Interviewer: The target is an actinomycete protein with a CGNR zinc finger domain: MAARAWDWLDGFPALDLVNTVKRVGWQEREQLEDPADLDSWLDVAALPAPRPASVDEEDLRALRALRDPALRLLHARLGRGEWLPADVKAINAHVLAAPELVLLGEHPRETVRHPLGIHSVMTRLLAGLAAEVRDATQRCDLAFCDAPGCGLVFYRRRTNQSWCGAACGNRVRVARHQAG

The starting design is a 73-residue minibinder: SKAIREFHAELMRRIQESKALAERLGLSHIARRYQNLALDLDEAGDNADDVFYLDHRFDNIQLAFANAVRAQQ

Folding the sequences together gives this model.
């Protein structure tokens, strides 16, 4: 079975996770429909913690229970929807379920994660992803990609950046050239 | 600066090498991520913040590539 072609920005896994819900116009399309989709996503994602060896329906439900509040909070930061207490509680609950200390490492500019307690692989993965979502909500440079048919959430690196990447910009430029 | 231009050129070389390897291993999805990164690096020019961010993205794609290779085994 061929891997699903995901929309990857590869900068921050929290954004790549929420971008599994694809905006087409003003409609949202789910791309994590079954455990095989989740398995495929986990094989190619740059994850903050190791993935479980296999996934089932419970794992899919758990990931989407994190992803949906994360998506709503990130959208609210961008003016689409509300910053809801229930979504905040969901993110915080995941972070608190497998807390980690970040300690200095053995080398300059190195840090290491020190888990507090023993937790399942899936619980630690969800906590790591939730922590990245928390950090993402605190950045001031989030945007929606303006390219038609894209709509990914991304971090602006330049003032007035309208596209999540050059590929979207090139697609628009090619379309304009062919129309002209 | 000269240092950023040299870093940019080296990063581009590494991206293209990794893309070619992903293509040889039949990992077309990974190769596409490297290609998108290369396009972004071209647009970044000598902007240090953009180039360093793209180096960060390169490291993330390297992890995904390693995971994809292990999954083939």
């Amino acid at each position: 079975m061929a891997a699903r072609a995901w929309d990857w920005l590869d900068g921050f896994p929290a954004l790549d996770l929420v971008n599994t819900v694809k905006r087409v116009g003003w409609q949202e399309r789910e791309q994590l429909e079954d455990p095989a989709d989740l398995d495929s996503w986990l094989d190619v994602a740059a994850l903050p913690a190791p993935r479980p060896a296999s996934v089932d329906e419970e794992d899919l439900r758990a990931l989407r229970a994190l992803r949906d509040p994360a998506l709503r909070l990130l959208h609210a930061r961008l003016g689409r929807g509300e910053w809801l207490p229930a979504d905040v509680k969901a993110i915080n609950a995941h972070v608190l379920a497998a807390p980690e200390l970040v300690l200095l490492g053995e080398h300059p500019r190195e840090t290491v994660r020190h888990p507090l307690g023993i937790h399942s692989v899936m619980t630690r993965l969800l906590a790591g992803l939730a922590a990245e979502v928390r950090d993402a909500t605190q950045r001031c440079d989030l945007a929606f990609c303006d390219a038609p048919g894209c709509g990914l959430v991304f971090y602006r690196r330049r003032t007035n950046q309208s596209w999540c990447g050059a590929a979207c910009g090139n697609r628009v430029r090619v379309a304009r050239h062919q129309a002209g | 600066s000269k240092a950023i231009r040299e870093f940019h050129a080296e990063l581009m070389r590494r991206i293209q090498e990794s893309k070619a390897l992903a293509e040889r291993l039949g990992l077309s999805h990974i190769a596409r991520r490297y290609q998108n990164l290369a396009l972004d690096l071209d647009e970044a020019g000598d902007n240090a913040d953009d180039v360093f961010y793209l180096d960060h993205r390169f490291d993330n794609i390297q992890l995904a590539f390693a995971n994809a290779v292990r999954a083939q085994q």

Where do they meet?

Designer: Binder helices 2 and 3 lie against the target's loop around W8 to F12, a stretch near V44, and a patch including R157, R158 and A166. Binder R33 pairs with target D10, and binder E43 and D50 with target R158. Every structure and outcome here is a computed prediction, with no laboratory measurement behind it.

Interviewer: What does Y53->F/R57->T/A71->N do?

Designer: The modelled interaction gets much stronger, making this the baseline. All three mutations are in helix 3. F53, lacking the hydroxyl, keeps target F12 and R157 and adds G11. T57 trades a backbone hydrogen bond to target L9 for contact with D10 and G11. N71 hydrogen-bonds to target D43's backbone and touches R51, where alanine made no steady contact. Binder L63 also settles against target A46, L47 and P48. The helix probably seats better, though no mutation can be credited alone.

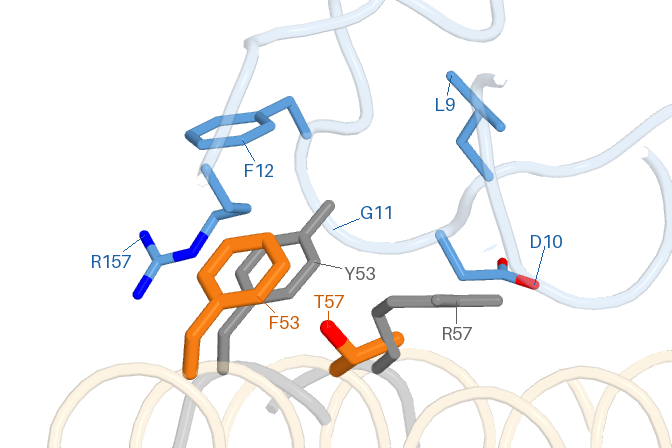
Y53->F/R57->T near target D10, G11, F12 and R157, with old side chains gray, new ones orange and target residues blue. These views use one predicted model apiece and draw its polar contacts as dashes; the discussion ignores those that don't recur across predictions.

Interviewer: And E43->D/A64->K/A68->L?

Designer: The modelled interaction weakens sharply, with no reliable placement of the binder. In the baseline, binder E43 pairs with target R158, A64 rests on target A46, and A68 grazes target D43 and V44. Aspartate may fall short, or the larger residues may crowd the interface.

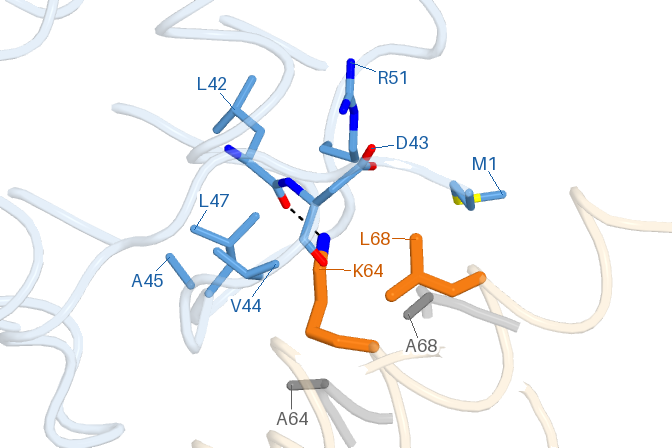
A64->K/A68->L near target D43, V44, A45 and L47.

Interviewer: How about H8->K/T57->R/N71->Q?

Designer: Much weaker in the model. Binder position 8, in helix 1, makes no steady contact either way. R57 regains the bond to target L9 but puts positive charge near target R157, while Q71 loses the bond to target D43. Either could be costly.

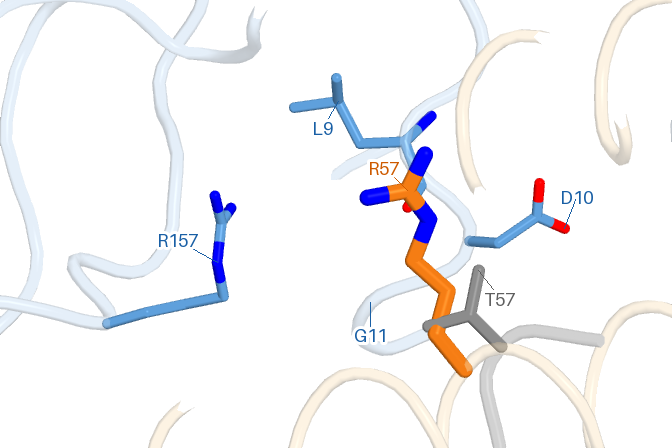
T57->R near target L9, D10, G11 and R157.

Interviewer: What comes of I30->M/A68->W/N71->Y?

Designer: The modelled interaction becomes far weaker, and the binding position is uncertain. Binder I30, in helix 2, and A68 only brushed the target near V44. Aromatic rings at 68 and 71 may not fit, and tyrosine replaces a hydrogen-bonding amide.

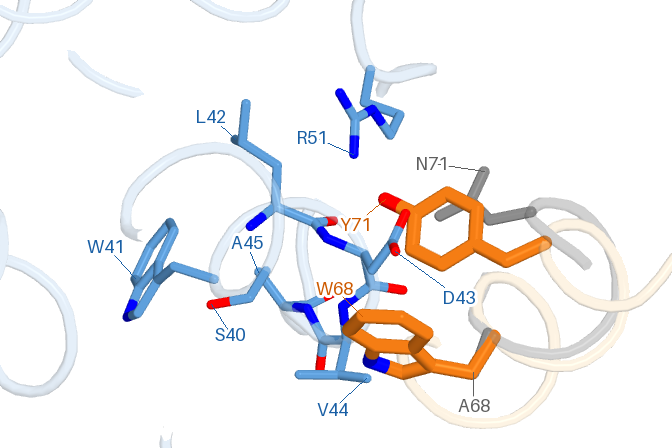
N71->Y/A68->W overlaid on the baseline pose, near target D43, V44 and R51.

Interviewer: What about H29->E/D50->E?

Designer: The modelled interaction gets stronger, and both mutations join the baseline. In helix 2, H29 touched target A5; E29 lies against target W6 and W8 and hydrogen-bonds to W8. In helix 3, E50 keeps the salt bridge to target R158 but merely touches R157, which now pairs with binder D40. Binder D49 loses a bond to target R157, and T57 leaves target G11. The new contacts apparently outweigh those losses.

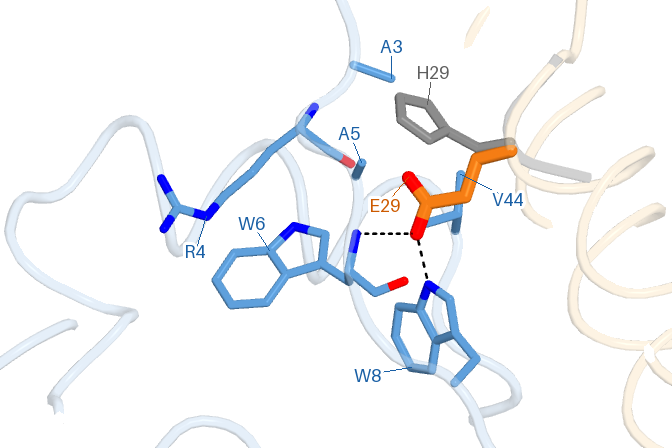
H29->E near target A5, W6 and W8.

Interviewer: How does L39->F/D40->A/E50->W fare?

Designer: The modelled interaction is far weaker, with no trustworthy pose. Binder L39 sat against target A167, and D40 and E50 paired with target R157 and R158. Removing two acids plausibly leaves those arginines short of partners.

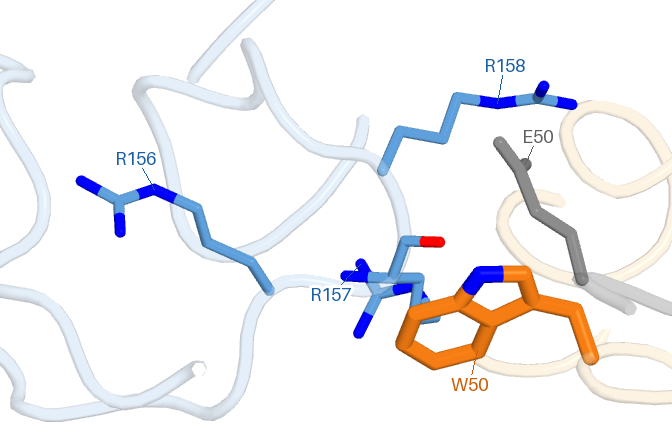
E50->W near target R157 and R158.

Interviewer: Take L63->I/N71->Q.

Designer: That greatly weakens the modelled interaction. Binder L63 covered target A46, L47 and P48, whereas isoleucine, branching nearer the backbone, reaches only A46. Q71 touches target R51 but lacks the bond to D43. Both mutations are chemically conservative, so shape seems to matter.

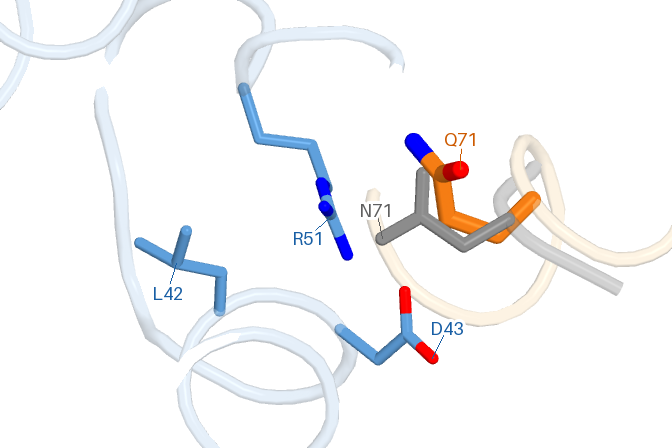
N71->Q near target L42, D43 and R51.

Interviewer: And with Y34->F/L63->P/N71->Q?

Designer: A large weakening is predicted. Binder position 34, in helix 2, has no steady contact before or after. P63 loses leucine's contacts, and Q71 only skims target D43. Binder N60 also loses its backbone bond to target D10, and N67 those to target A45 and L47, perhaps because proline distorts helix 3.

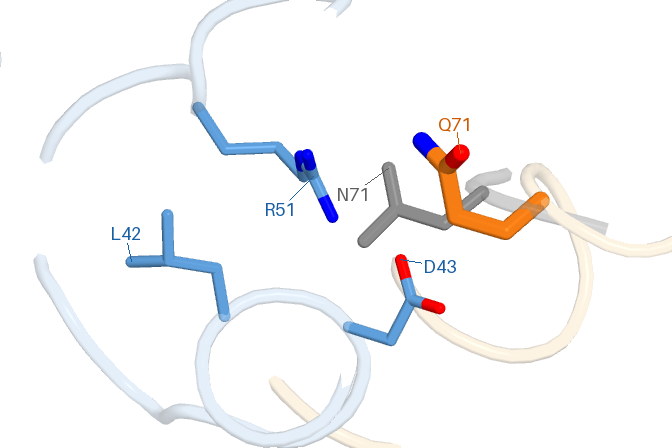
N71->Q beside target L42, D43 and R51.

Interviewer: What happens with D40->E/L54->S?

Designer: The modelled interaction drops steeply, leaving the pose unresolved. Binder D40 engaged both target R157 and the backbone of A166, and glutamate may be too long to do both. L54 only grazed target R157, but serine there could destabilize helix 3.

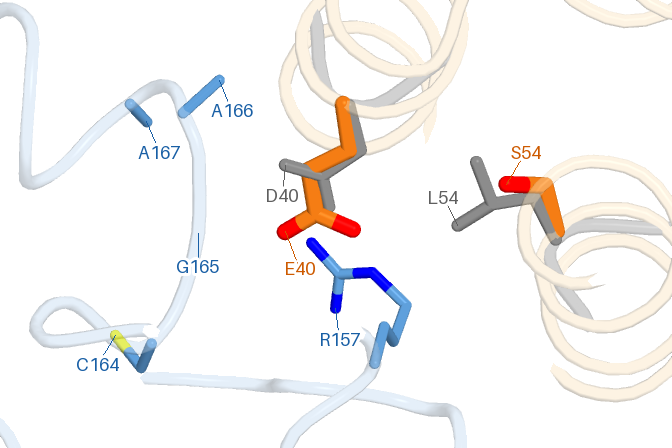
D40->E/L54->S overlaid on the baseline pose, near target R157 and A166.

Interviewer: Where does E29->W/I30->W/D40->V lead?

Designer: To a much weaker modelled interaction and no dependable docking. Binder E29 bonded to target W8, and I30 rested on target V44. Two tryptophans may overfill that corner, while valine cannot replace D40's salt bridge.

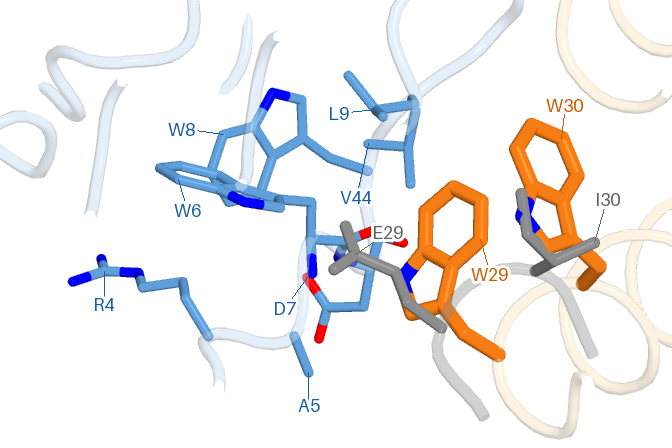
E29->W/I30->W near target W6, W8 and V44.

Interviewer: What is the effect of L39->K/A64->I?

Designer: The modelled interaction weakens considerably. The binder adopts a different pose, with K39 making no steady contact where leucine met target A167, and I64 touching target S40 instead of A46. Added charge or bulk may disfavor the earlier fit.

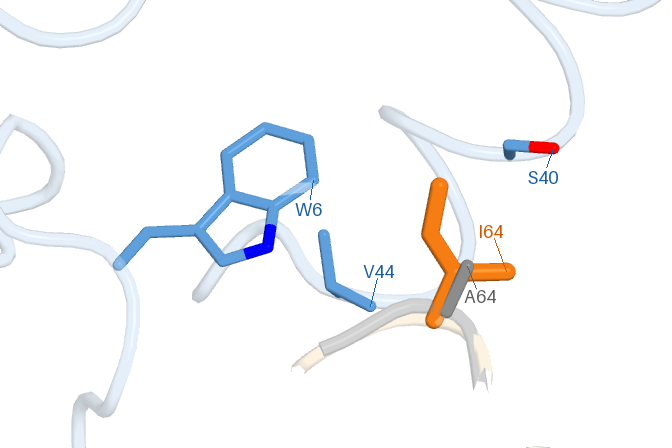
A64->I near target W6, S40 and V44, with the old binder overlaid for comparison.

Interviewer: And E43->Q/A64->F?

Designer: The model gives a far weaker interaction and no convincing arrangement. Glutamine removes the charge that paired binder E43 with target R158, and phenylalanine puts a ring where alanine met target A46. Their effects cannot be separated.

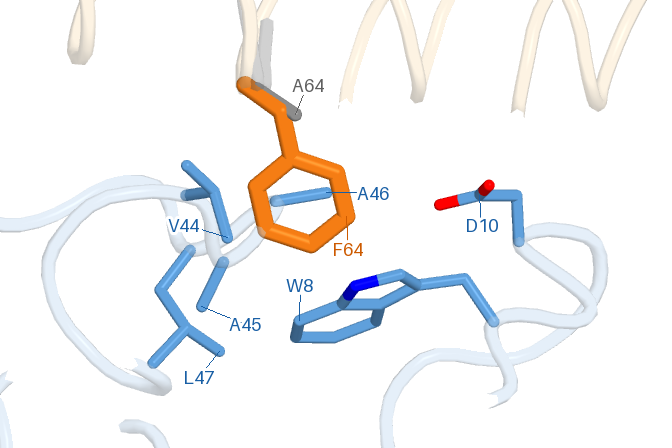
A64->F overlaid on the baseline pose, near target V44, A45 and A46.

Interviewer: What does the round with E29->Q/F53->L/N60->K show?

Designer: The modelled interaction gets much weaker. Binder Q29 leaves target W8 and bonds to R4's backbone. L53 retains target R157 but loses G11 and F12. K60 touches target G11 and A46 without asparagine's backbone bonds to D10 and G11. The hold on that loop seems to loosen at several points.

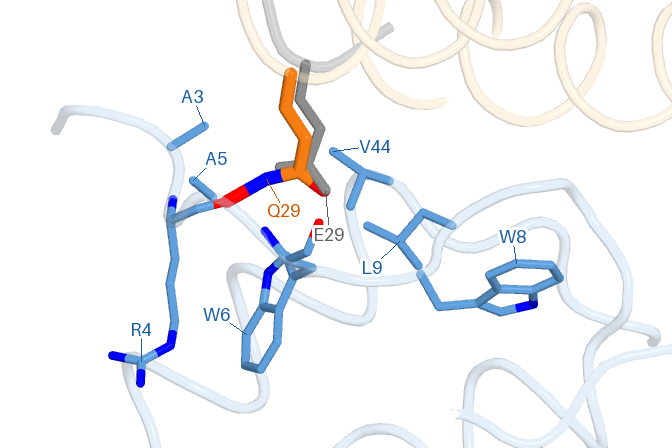
E29->Q near target R4, A5, W6 and W8.

Interviewer: How about D40->L/A64->W/N71->M?

Designer: It weakens the modelled interaction heavily, and no pose is credible. Binder L40 and M71 lack the polar groups that engaged target R157, A166 and D43. Every enlargement of binder A64 has accompanied a loss, suggesting tight space, though other mutations always came along.

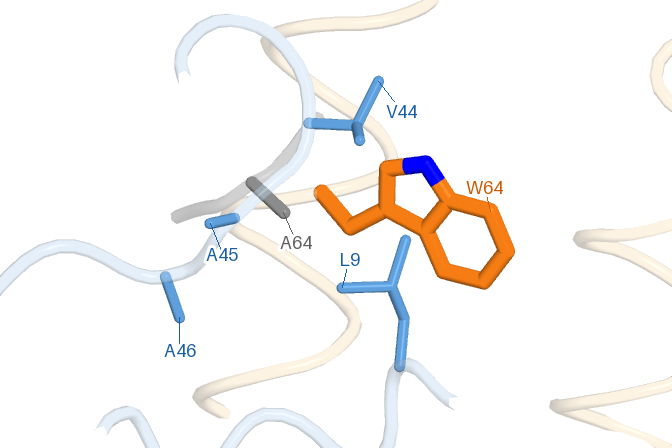
A64->W near target V44, A45 and A46.

Interviewer: And E29->L/R33->T/N71->S?

Designer: Far weaker, by the prediction, with the binder's position in doubt. Binder R33 lay against target W8, paired with D10 and bonded to V44's backbone, a span threonine is unlikely to cover. Leucine cannot make E29's side-chain hydrogen bond, and S71 may not reach target D43.

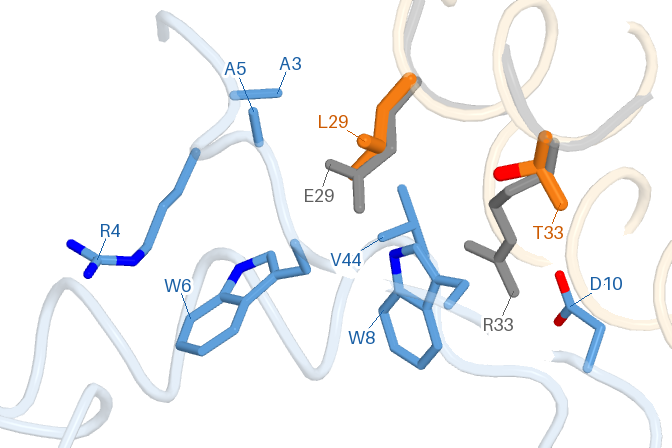
E29->L/R33->T overlaid on the baseline pose, near target W6, W8, D10 and V44.

Interviewer: Which design comes out best?

Designer: The one carrying H29->E/D50->E/Y53->F/R57->T/A71->N. Its modelled interaction is far stronger than the starting design's, and its interface is predicted with confidence.

Its sequence is: SKAIREFHAELMRRIQESKALAERLGLSEIARRYQNLALDLDEAGDNADEVFFLDHTFDNIQLAFANAVRNQQ

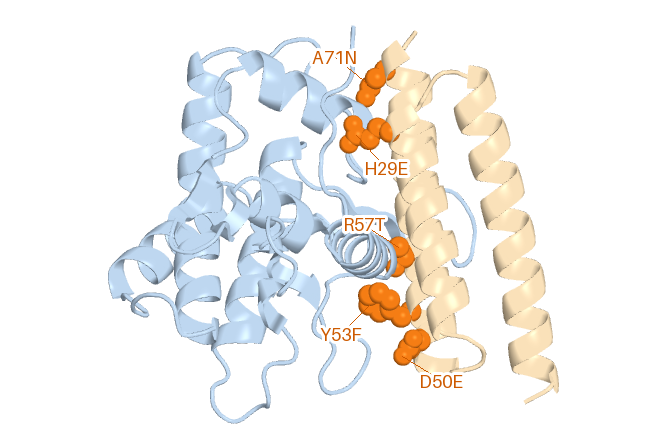
The final complex, with the target pale blue, the binder pale orange and side chains differing from the start as orange spheres.

Interviewer: What does this target want from a binder?

Designer: The predictions favor acids at binder D40, E43 and E50, facing target R157 and R158. Along the target's W6 to F12 loop, they favor binder E29 and R33 for polar contacts, aromatic F53 and compact T57. Asparagines at binder 60, 67 and 71 hydrogen-bond to the target's backbone. Nonpolar contact comes from binder I30, L39, I61 and L63, with small alanines at 64 and 68.

They disfavor bulk at those alanines, proline within helix 3, positive charge near target R157, and removing the acids. Even close substitutes for binder D40, E43, L63 and N71 appear only in weaker models. Since mutations always came in groups, these preferences remain inferences.